Antibody side-chain replacements against a glutaredoxin-like protein

The target is a small glutaredoxin-like protein. The site comprises the end of one helix, the loop and strand that follow it, a helix near the C-terminus, and the N-terminal segment.

Target sequence: MRQPNVTVYGSAACPDTQRARDFLDAQSVAYEYKDVDESPELNPYLADLNHGTRVIPTIRLNNMILINPSEQELSRELKSVTSLIDNQGGS

Starting antibody Fv: VH: QVQLLESGAVLARPGTSVKISCKASGFSITDYYMHWVKQRPGQGLEWIGGNYAGNGKTMYDPKFQGRVTITADTSTSTVFMELSSLRSEDTAVYYCARLSQLEIEYWGQGTLVTVSS VL: DIQMTQSPSSLSASVGDRVTITCKASQDILILLSWYQQKPEKAPKSLIYYTDILEDGVPSRFSGSGSGTDYTLTISSLQPEDFATYYCLQRYSLPLTFGGGTKVEIK

Predicted complex (target, then binder):
């Protein structure tokens, strides 16, 4: 069984970014973190993902993009991915 | 197959330190969060902390912050927990575990630490 | 810290009985709850995650339910190998916290 590909785009100064990261850590969900303060070129990319408005945190979960998701939304989507992995077998 | 093998039982005096090892086989410890769980004799389970060796993150229950140190040696596939300033209530079995909301979980066999004067 | 109140602390039951164990969280944990089984002098074994998803190899007589603050583990027809202590664990926020345990004993 293989863990989903998770990327968190955010900033160390953003409380919502920190809450999202803490939430993923509590569930032991591995993720790649990309900081917009270290890589400002990410800001146009993130804006394109949200109709021209840059939002952080933005979370990529496999092929799905979540724009500053609530904990409830993130929980629902993580549970859904787990069900798909189980049904498809491991990679 | 996945296996977590912990170091042997320890008899320690109050005020000293203990360092417990957990050797992982069958997976890379850089890909998974590893956790430590305490169980006092006849009592329930208590989470101590954990780490993700892939990015070096460690997490601790505040009740243990300052007394516990979790480290990893990826070259030997081993995670360590060191508990300092031991007291009688630290007498417990200590489990290492690979816990996850997304994957099958595995537990070590437990390490008994006995603290007596 | 999220407190997990598990009840009952112990119960006696016979083979074939329906057993229900509850955990109450001090705040909404968004279904992020796991159940564990532990036999004497053994490490815990994972049973259920995300409230109601059985781990591979766990018999279908085990089921979980709940939302918000209230969660339940049910064993529909107790078997001899099910006499053990059961723990819930919330995975919503750090520090992770277990319930106090429920010991299921032979009547």
């Amino acid at each position: 069984m293989r863990q989903p590909n998770v990327t968190v785009y955010g900033s160390a100064a953003c409380p919502d970014t920190q809450r999202a990261r803490d939430f993923l850590d509590a569930q032991s969900v591995a993720y790649e973190y990309k900081d917009v303060d270290e890589s400002p070129e990410l800001n146009p990319y993130l804006a394109d993902l949200n109709h021209g408005t840059r939002v952080i945190p933005t979370i990529r979960l496999n092929n799905m993009i979540l724009i500053n998701p609530s904990e409830q939304e993130l929980s629902r989507e993580l549970k859904s991915v787990t069900s798909l992995i189980d049904n498809q077998g491991g990679s | 197959q996945v296996q977590l093998l912990e170091s042997g039982a320890v008899l320690a005096r109050p005020g000293t330190s203990v360092k417990i090892s957990c050797k992982a086989s069958g997976f890379s410890i850089t890909d998974y969060y590893m956790h430590w769980v305490k169980q006092r004799p006849g009592q329930g389970l208590e989470w101590i902390g954990g780490n993700y060796a892939g990015n070096g993150k460690t997490m601790y229950d505040p009740k243990f912050q300052g007394r516990v140190t979790i480290t990893a040696d990826t070259s030997t596939s081993t995670v360590f927990m060191e508990l300092s300033s031991l007291r009688s209530e630290d007498t417990a079995v200590y489990y290492c575990a690979r816990l996850s909301q997304l994957e099958i979980e595995y537990w070590g066999q437990g390490t008994l630490v006995t603290v007596s004067s | 810290d999220i407190q997990m109140t598990q009840s009952p602390s112990s119960l006696s039951a016979s083979v074939g009985d329906r057993v229900t164990i509850t955990c109450k969280a001090s705040q909404d944990i968004l279904i992020l709850l796991s159940w564990y089984q532990q036999k004497p002098e053994k490490a815990p074994k994972s049973l259920i995650y995300y409230t109601d998803i059985l781990e591979d190899g766990v018999p279908s007589r085990f089921s979980g339910s709940g939302s918000g603050t209230d969660y339940t583990l049910t064993i529909s027809s107790l078997q001899p190998e099910d006499f053990a202590t059961y723990y819930c664990l919330q995975r919503y926020s750090l520090p992770l916290t277990f319930g106090g345990g429920t010991k299921v004993e032979i009547k």

Numbering is sequential along each chain. All structures and effects described here are computed, not measured.

1. Light-chain R91K alters a CDR-L3 arginine that packs on target Q27 and hydrogen-bonds to S28 and the A26 and Q27 backbone. In this variant, the binder's predicted hold is about the same. Lysine only grazes target A26 and Q27, so arginine's bonds seem dispensable, but the starting design remains the running best.

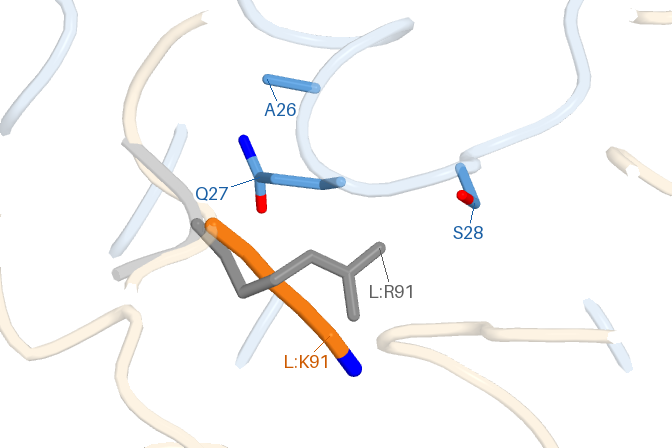
Light-chain R91K beside target A26, Q27 and S28, with the old side chain gray, the new one orange and target residues blue. These views use one predicted model apiece and draw its polar contacts as dashes; the discussion ignores those that don't recur across predictions.

2. Light-chain E55A replaces a CDR-L2 glutamate with no steady target contact. Edited this way, the binder is predicted to bind more strongly, and it becomes the running best. Alanine makes no steady contact either, so the contacts do not explain the gain.

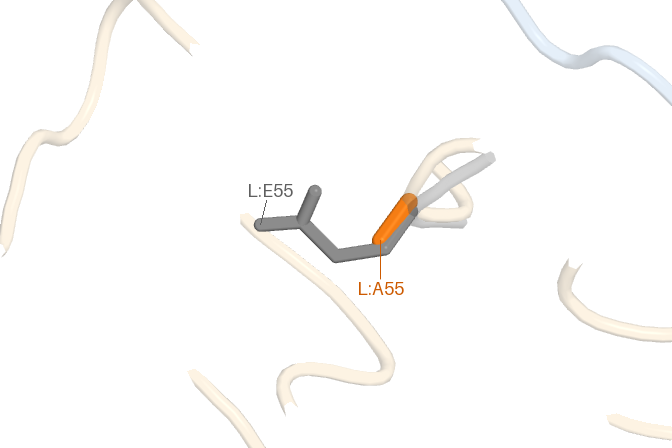
Light-chain E55A, with no target residue near enough to draw.

3. Heavy-chain D31F+Y32H+Y33N comes with light-chain L30R. In CDR-H1, D31 and Y32 meet target Q3, while Y33 covers target D25 and S28 to A30, hydrogen-bonding to D25 and the V29 backbone. Light-chain L30 rests on target E71 and Q72. Judged against the running best, the modelled hold is far looser. The new arginine pairs with target E71, but the histidine scarcely reaches Q3 and the asparagine contacts only S28. Losing tyrosine's broad coverage is a plausible cause, though not isolated here.

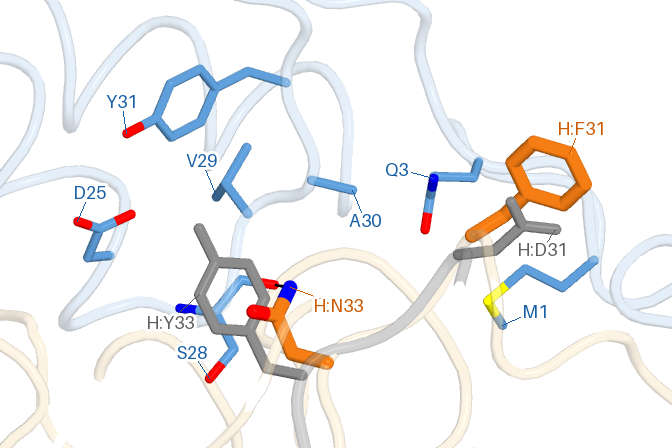
Heavy-chain Y33N and D31F near target Q3, D25 and S28 to Y31.

4. Heavy-chain Q101L is paired with light-chain I53D. The CDR-H3 glutamine packs on target Q27 and shares a backbone hydrogen bond with it; the CDR-L2 isoleucine packs on target K79. Compared with the running best, the pair produces looser predicted binding. Leucine keeps the packing without the bond, and aspartate forms a salt bridge to K79. An exposed charge pair may be a poor trade for nonpolar contact, but either replacement could be responsible.

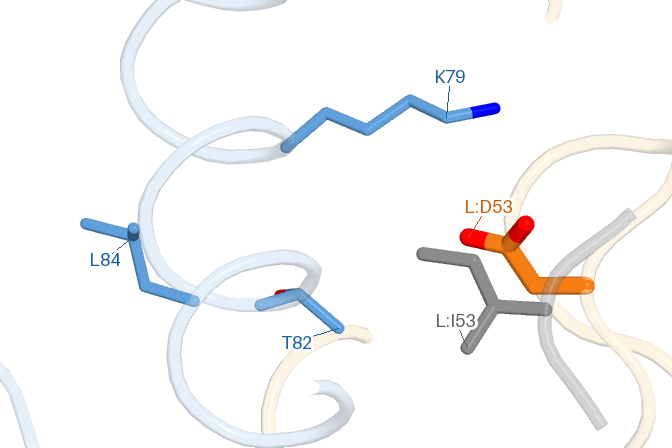
Light-chain I53D near target K79, T82 and L84.

5. Heavy-chain L99A shortens a CDR-H3 residue whose backbone hydrogen-bonds to target S28. The replacement leaves predicted binding essentially unchanged and is not kept. Alanine hardly meets S28, and the pose shifts, moving heavy-chain Q101 from target Q27 to S28 and V29. These new contacts may offset the losses.

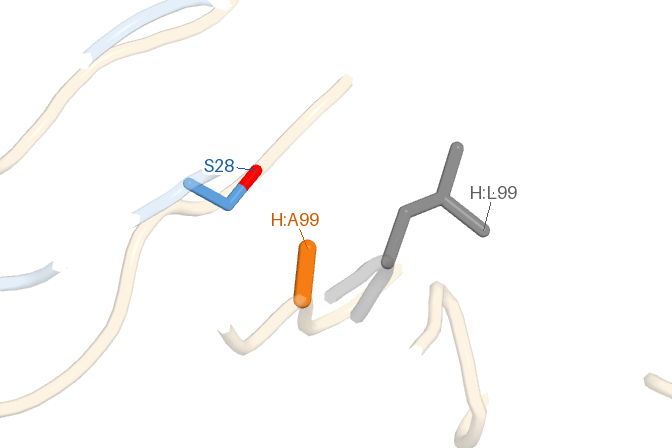
Heavy-chain L99A beside target S28.

6. Heavy-chain D31E lengthens the CDR-H1 residue whose backbone hydrogen-bonds to target Q3. This variant's computed hold is much as before, and the running best stands. Glutamate keeps the bond, as phenylalanine did, which suits a main-chain contact, although heavy-chain M59 and Q101 lose contacts elsewhere.

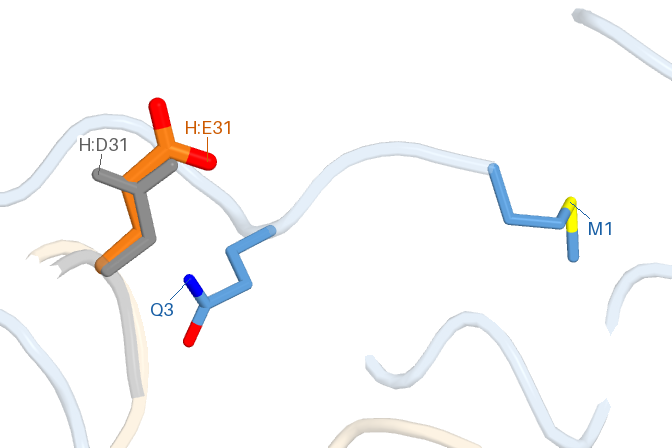
Heavy-chain D31E near target M1 and Q3.

7. Heavy-chain Y33M replaces only the tyrosine spanning target D25 and S28 to A30. With this replacement, the binder is expected to bind less strongly. Methionine packs on D25 and S28, but gives up the hydrogen bonds and the contact with V29 and A30. Together with candidate 3, this suggests that the loop favors a broad ring with a hydroxyl.

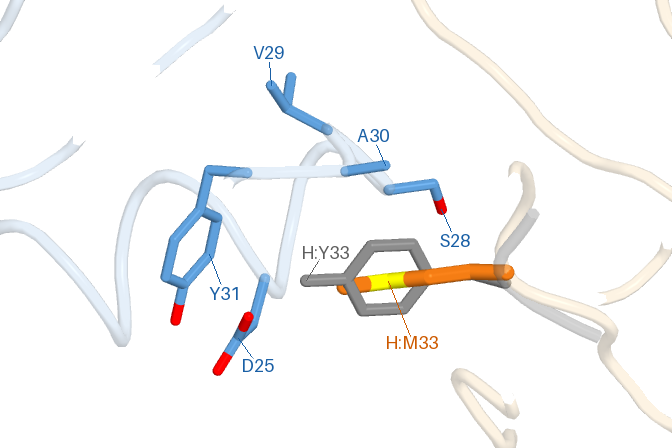
Heavy-chain Y33M against target D25 and S28 to Y31.

8. Heavy-chain L102P accompanies light-chain L32Q. The CDR-H3 leucine packs on target P4, V29, L78 and T82, with backbone bonds to T82 and S83; the CDR-L1 leucine lies on target F23 and Q27. Against the running best, the predicted hold is looser. Glutamine hydrogen-bonds to target Q27 and S75, while proline keeps only the P4 and T82 packing. Proline's rigidity and missing amide hydrogen may disturb CDR-H3, whose Q101 also loses its contacts with target Q27.

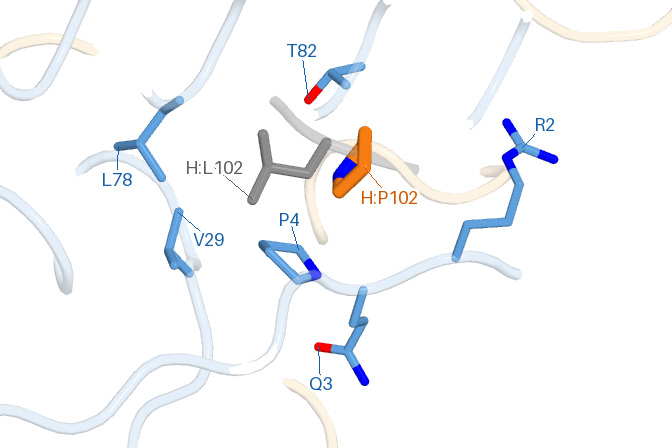
Heavy-chain L102P among target P4, V29, L78 and T82.

9. Heavy-chain N55Q+S100T+Q101L joins light-chain L32N. In the heavy chain, N55 of CDR-H2 grazes target R21, S100 grazes target Q27 and S28, and Q101 bonds to Q27. Light-chain L32 covers target F23 and Q27. The set produces tighter predicted binding and becomes the running best. Heavy-chain Q55 now hydrogen-bonds to target R21 and Y31, T100 remains peripheral, and L101 packs on target Q27. Light-chain N32 bonds to target Q27 and S75. Glutamine's extra reach may help, but no replacement can be credited individually.

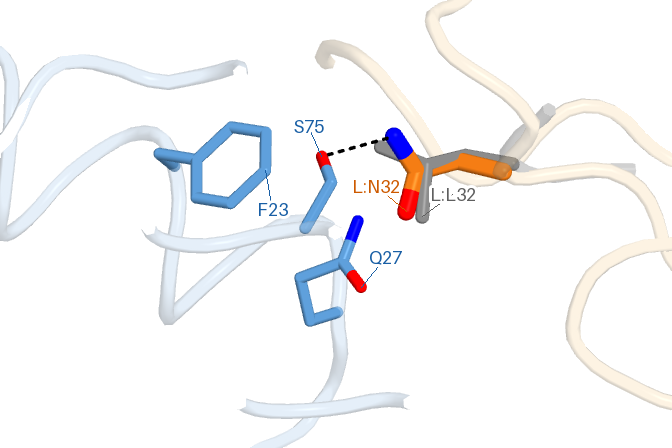
Light-chain L32N beside target F23, Q27 and S75.

10. Heavy-chain L99T comes with light-chain L30F+I31D+Y92H. Heavy-chain L99 bonds to target S28; light-chain L30 packs on target E71 and Q72, I31 on K79, and Y92 on F23 and E71. The combination greatly weakens predicted binding. Threonine packs on S28 and histidine preserves tyrosine's contacts, but phenylalanine keeps only Q72 and aspartate barely reaches K79. Poorer nonpolar coverage of this helix may contribute, as may heavy-chain Q55 losing packing on target Y31.

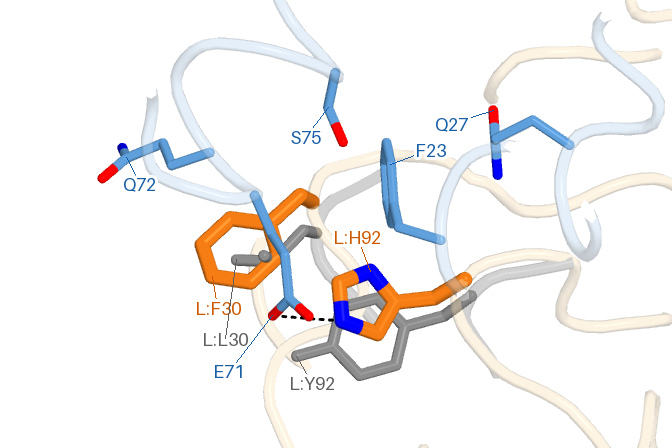
Light-chain Y92H and L30F near target F23, E71 and Q72.

11. Heavy-chain K57I is paired with light-chain R91F. The CDR-H2 lysine forms a salt bridge with target D25 and bonds to Y31, but sits near the like-charged R21; the arginine bonds to target Q27 and S28. This variant's modelled hold is about the same, so neither replacement is kept. Isoleucine packs on D25 and phenylalanine on Q27. Packing and relief of repulsion may balance the lost polar contacts.

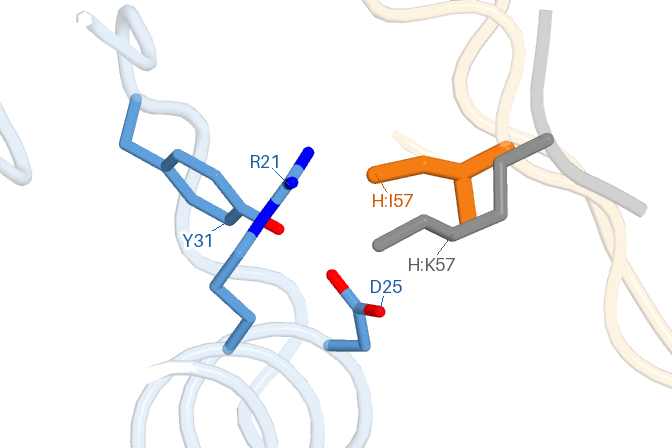
Heavy-chain K57I near target R21, D25 and Y31.

12. Heavy-chain L99A+L102E changes the CDR-H3 leucines that bond to target S28 and pack on target P4 and T82, respectively. So edited, the binder is predicted to bind more strongly, making it the running best. Alanine barely reaches S28 and glutamate retains T82, while heavy-chain L101 takes over P4 and gains a backbone bond to target Q27. The loop probably seats better. L99A alone was neutral, but in an earlier background, so glutamate cannot take sole credit.

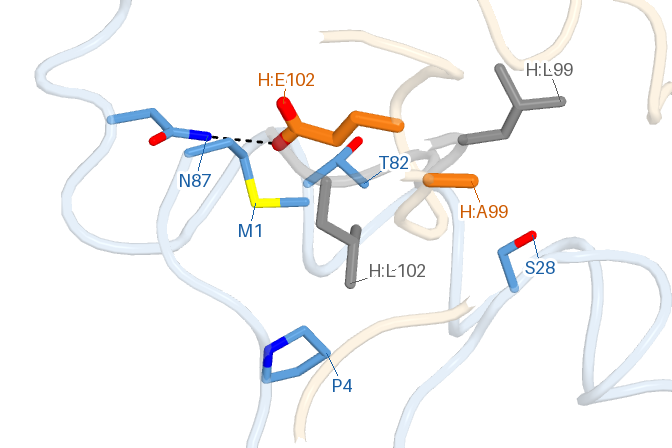
Heavy-chain L102E and L99A near target P4, S28 and T82.

13. Light-chain Y49L+I53Y replaces a framework tyrosine on target T82 and the isoleucine on target K79. Judged against the running best, the computed hold is looser. Leucine hardly touches T82, and the new tyrosine leaves K79 for target T82, S83 and D86. As in candidate 4, losing the packing on K79 may matter, though neither candidate isolates it.

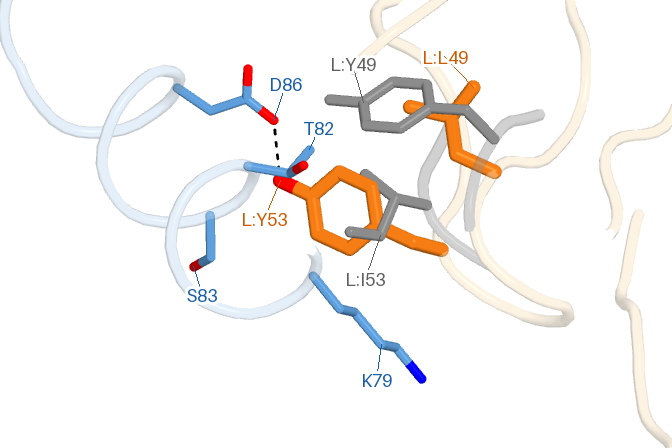
Light-chain I53Y and Y49L near target K79, T82, S83 and D86.

14. Heavy-chain E105W replaces a CDR-H3 glutamate that just brushes target M1. It produces looser predicted binding than the running best. Tryptophan finds no steady contact, and heavy-chain L101 loses its backbone bonds to target Q27 and S28, suggesting that the bulky ring disturbs the loop indirectly.

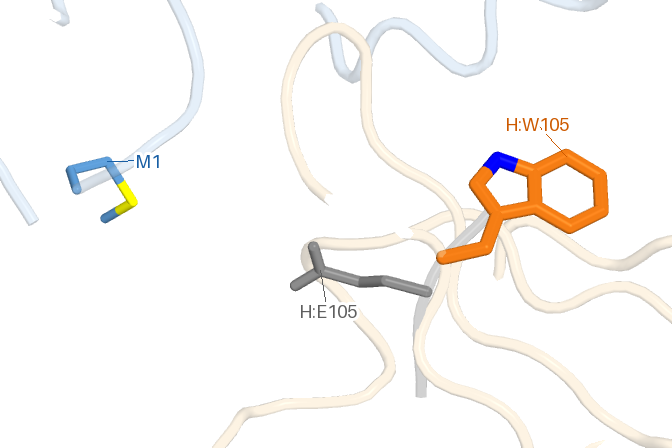
Heavy-chain E105W near target M1.

15. Heavy-chain Y52L+M59H+L101N comes with light-chain D52Y. Heavy-chain Y52 contacts target A30 and Y31, M59 packs on target D25, and L101 nestles among target P4, V29, L78 and T82. Light-chain D52 forms a salt bridge with target K79. The set weakens predicted binding. Histidine gains a bond to D25, but leucine loses Y31, tyrosine merely packs on K79, and asparagine contacts only P4 and Q27. A polar amide probably suits that largely nonpolar patch poorly, though the causes cannot be separated.

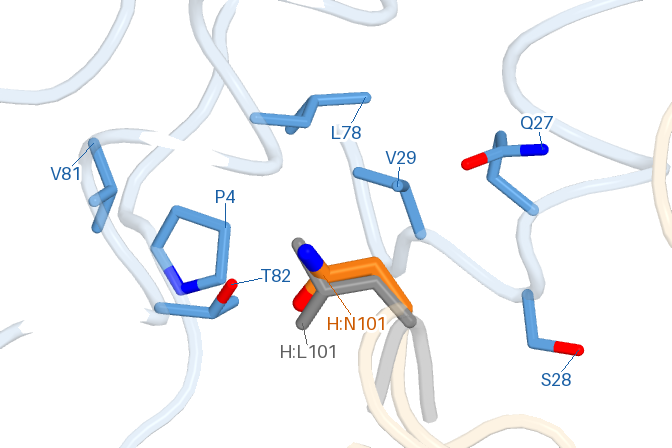
Heavy-chain L101N among target P4, Q27, V29, L78 and T82.

The best design overall is candidate 12, carrying heavy-chain N55Q+L99A+S100T+Q101L+L102E and light-chain L32N+E55A. It is predicted to bind far better than the start, with a confidently modelled interface.

Final sequence: VH: QVQLLESGAVLARPGTSVKISCKASGFSITDYYMHWVKQRPGQGLEWIGGNYAGQGKTMYDPKFQGRVTITADTSTSTVFMELSSLRSEDTAVYYCARATLEEIEYWGQGTLVTVSS VL: DIQMTQSPSSLSASVGDRVTITCKASQDILINLSWYQQKPEKAPKSLIYYTDILADGVPSRFSGSGSGTDYTLTISSLQPEDFATYYCLQRYSLPLTFGGGTKVEIK

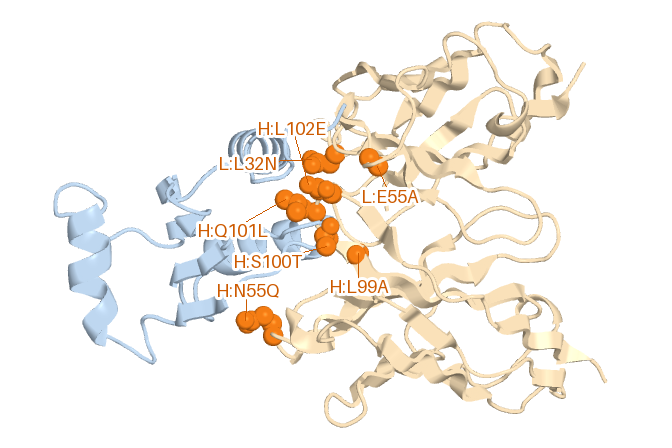
The final complex, with the target pale blue, the binder pale orange and the replaced side chains as orange spheres.

The predictions favor heavy-chain Y33 across target D25 to V29, where a hydrogen-bonding ring outperforms methionine. With less certainty, since the evidence comes from combined replacements, they favor leucine at heavy-chain 101 against target P4, V29, L78 and T82, and amides at heavy-chain 55 and light-chain 32 for target R21/Y31 and Q27/S75, respectively. Around target K79, they favor aliphatic packing from light-chain I31 and I53 beside the D52 salt bridge. Light-chain 91 and heavy-chain 31 tolerate conservative changes, and alanine beats glutamate at light-chain 55. They disfavor tryptophan at heavy-chain 105 and, more tentatively, proline at heavy-chain 102 and aspartate in place of those light-chain isoleucines.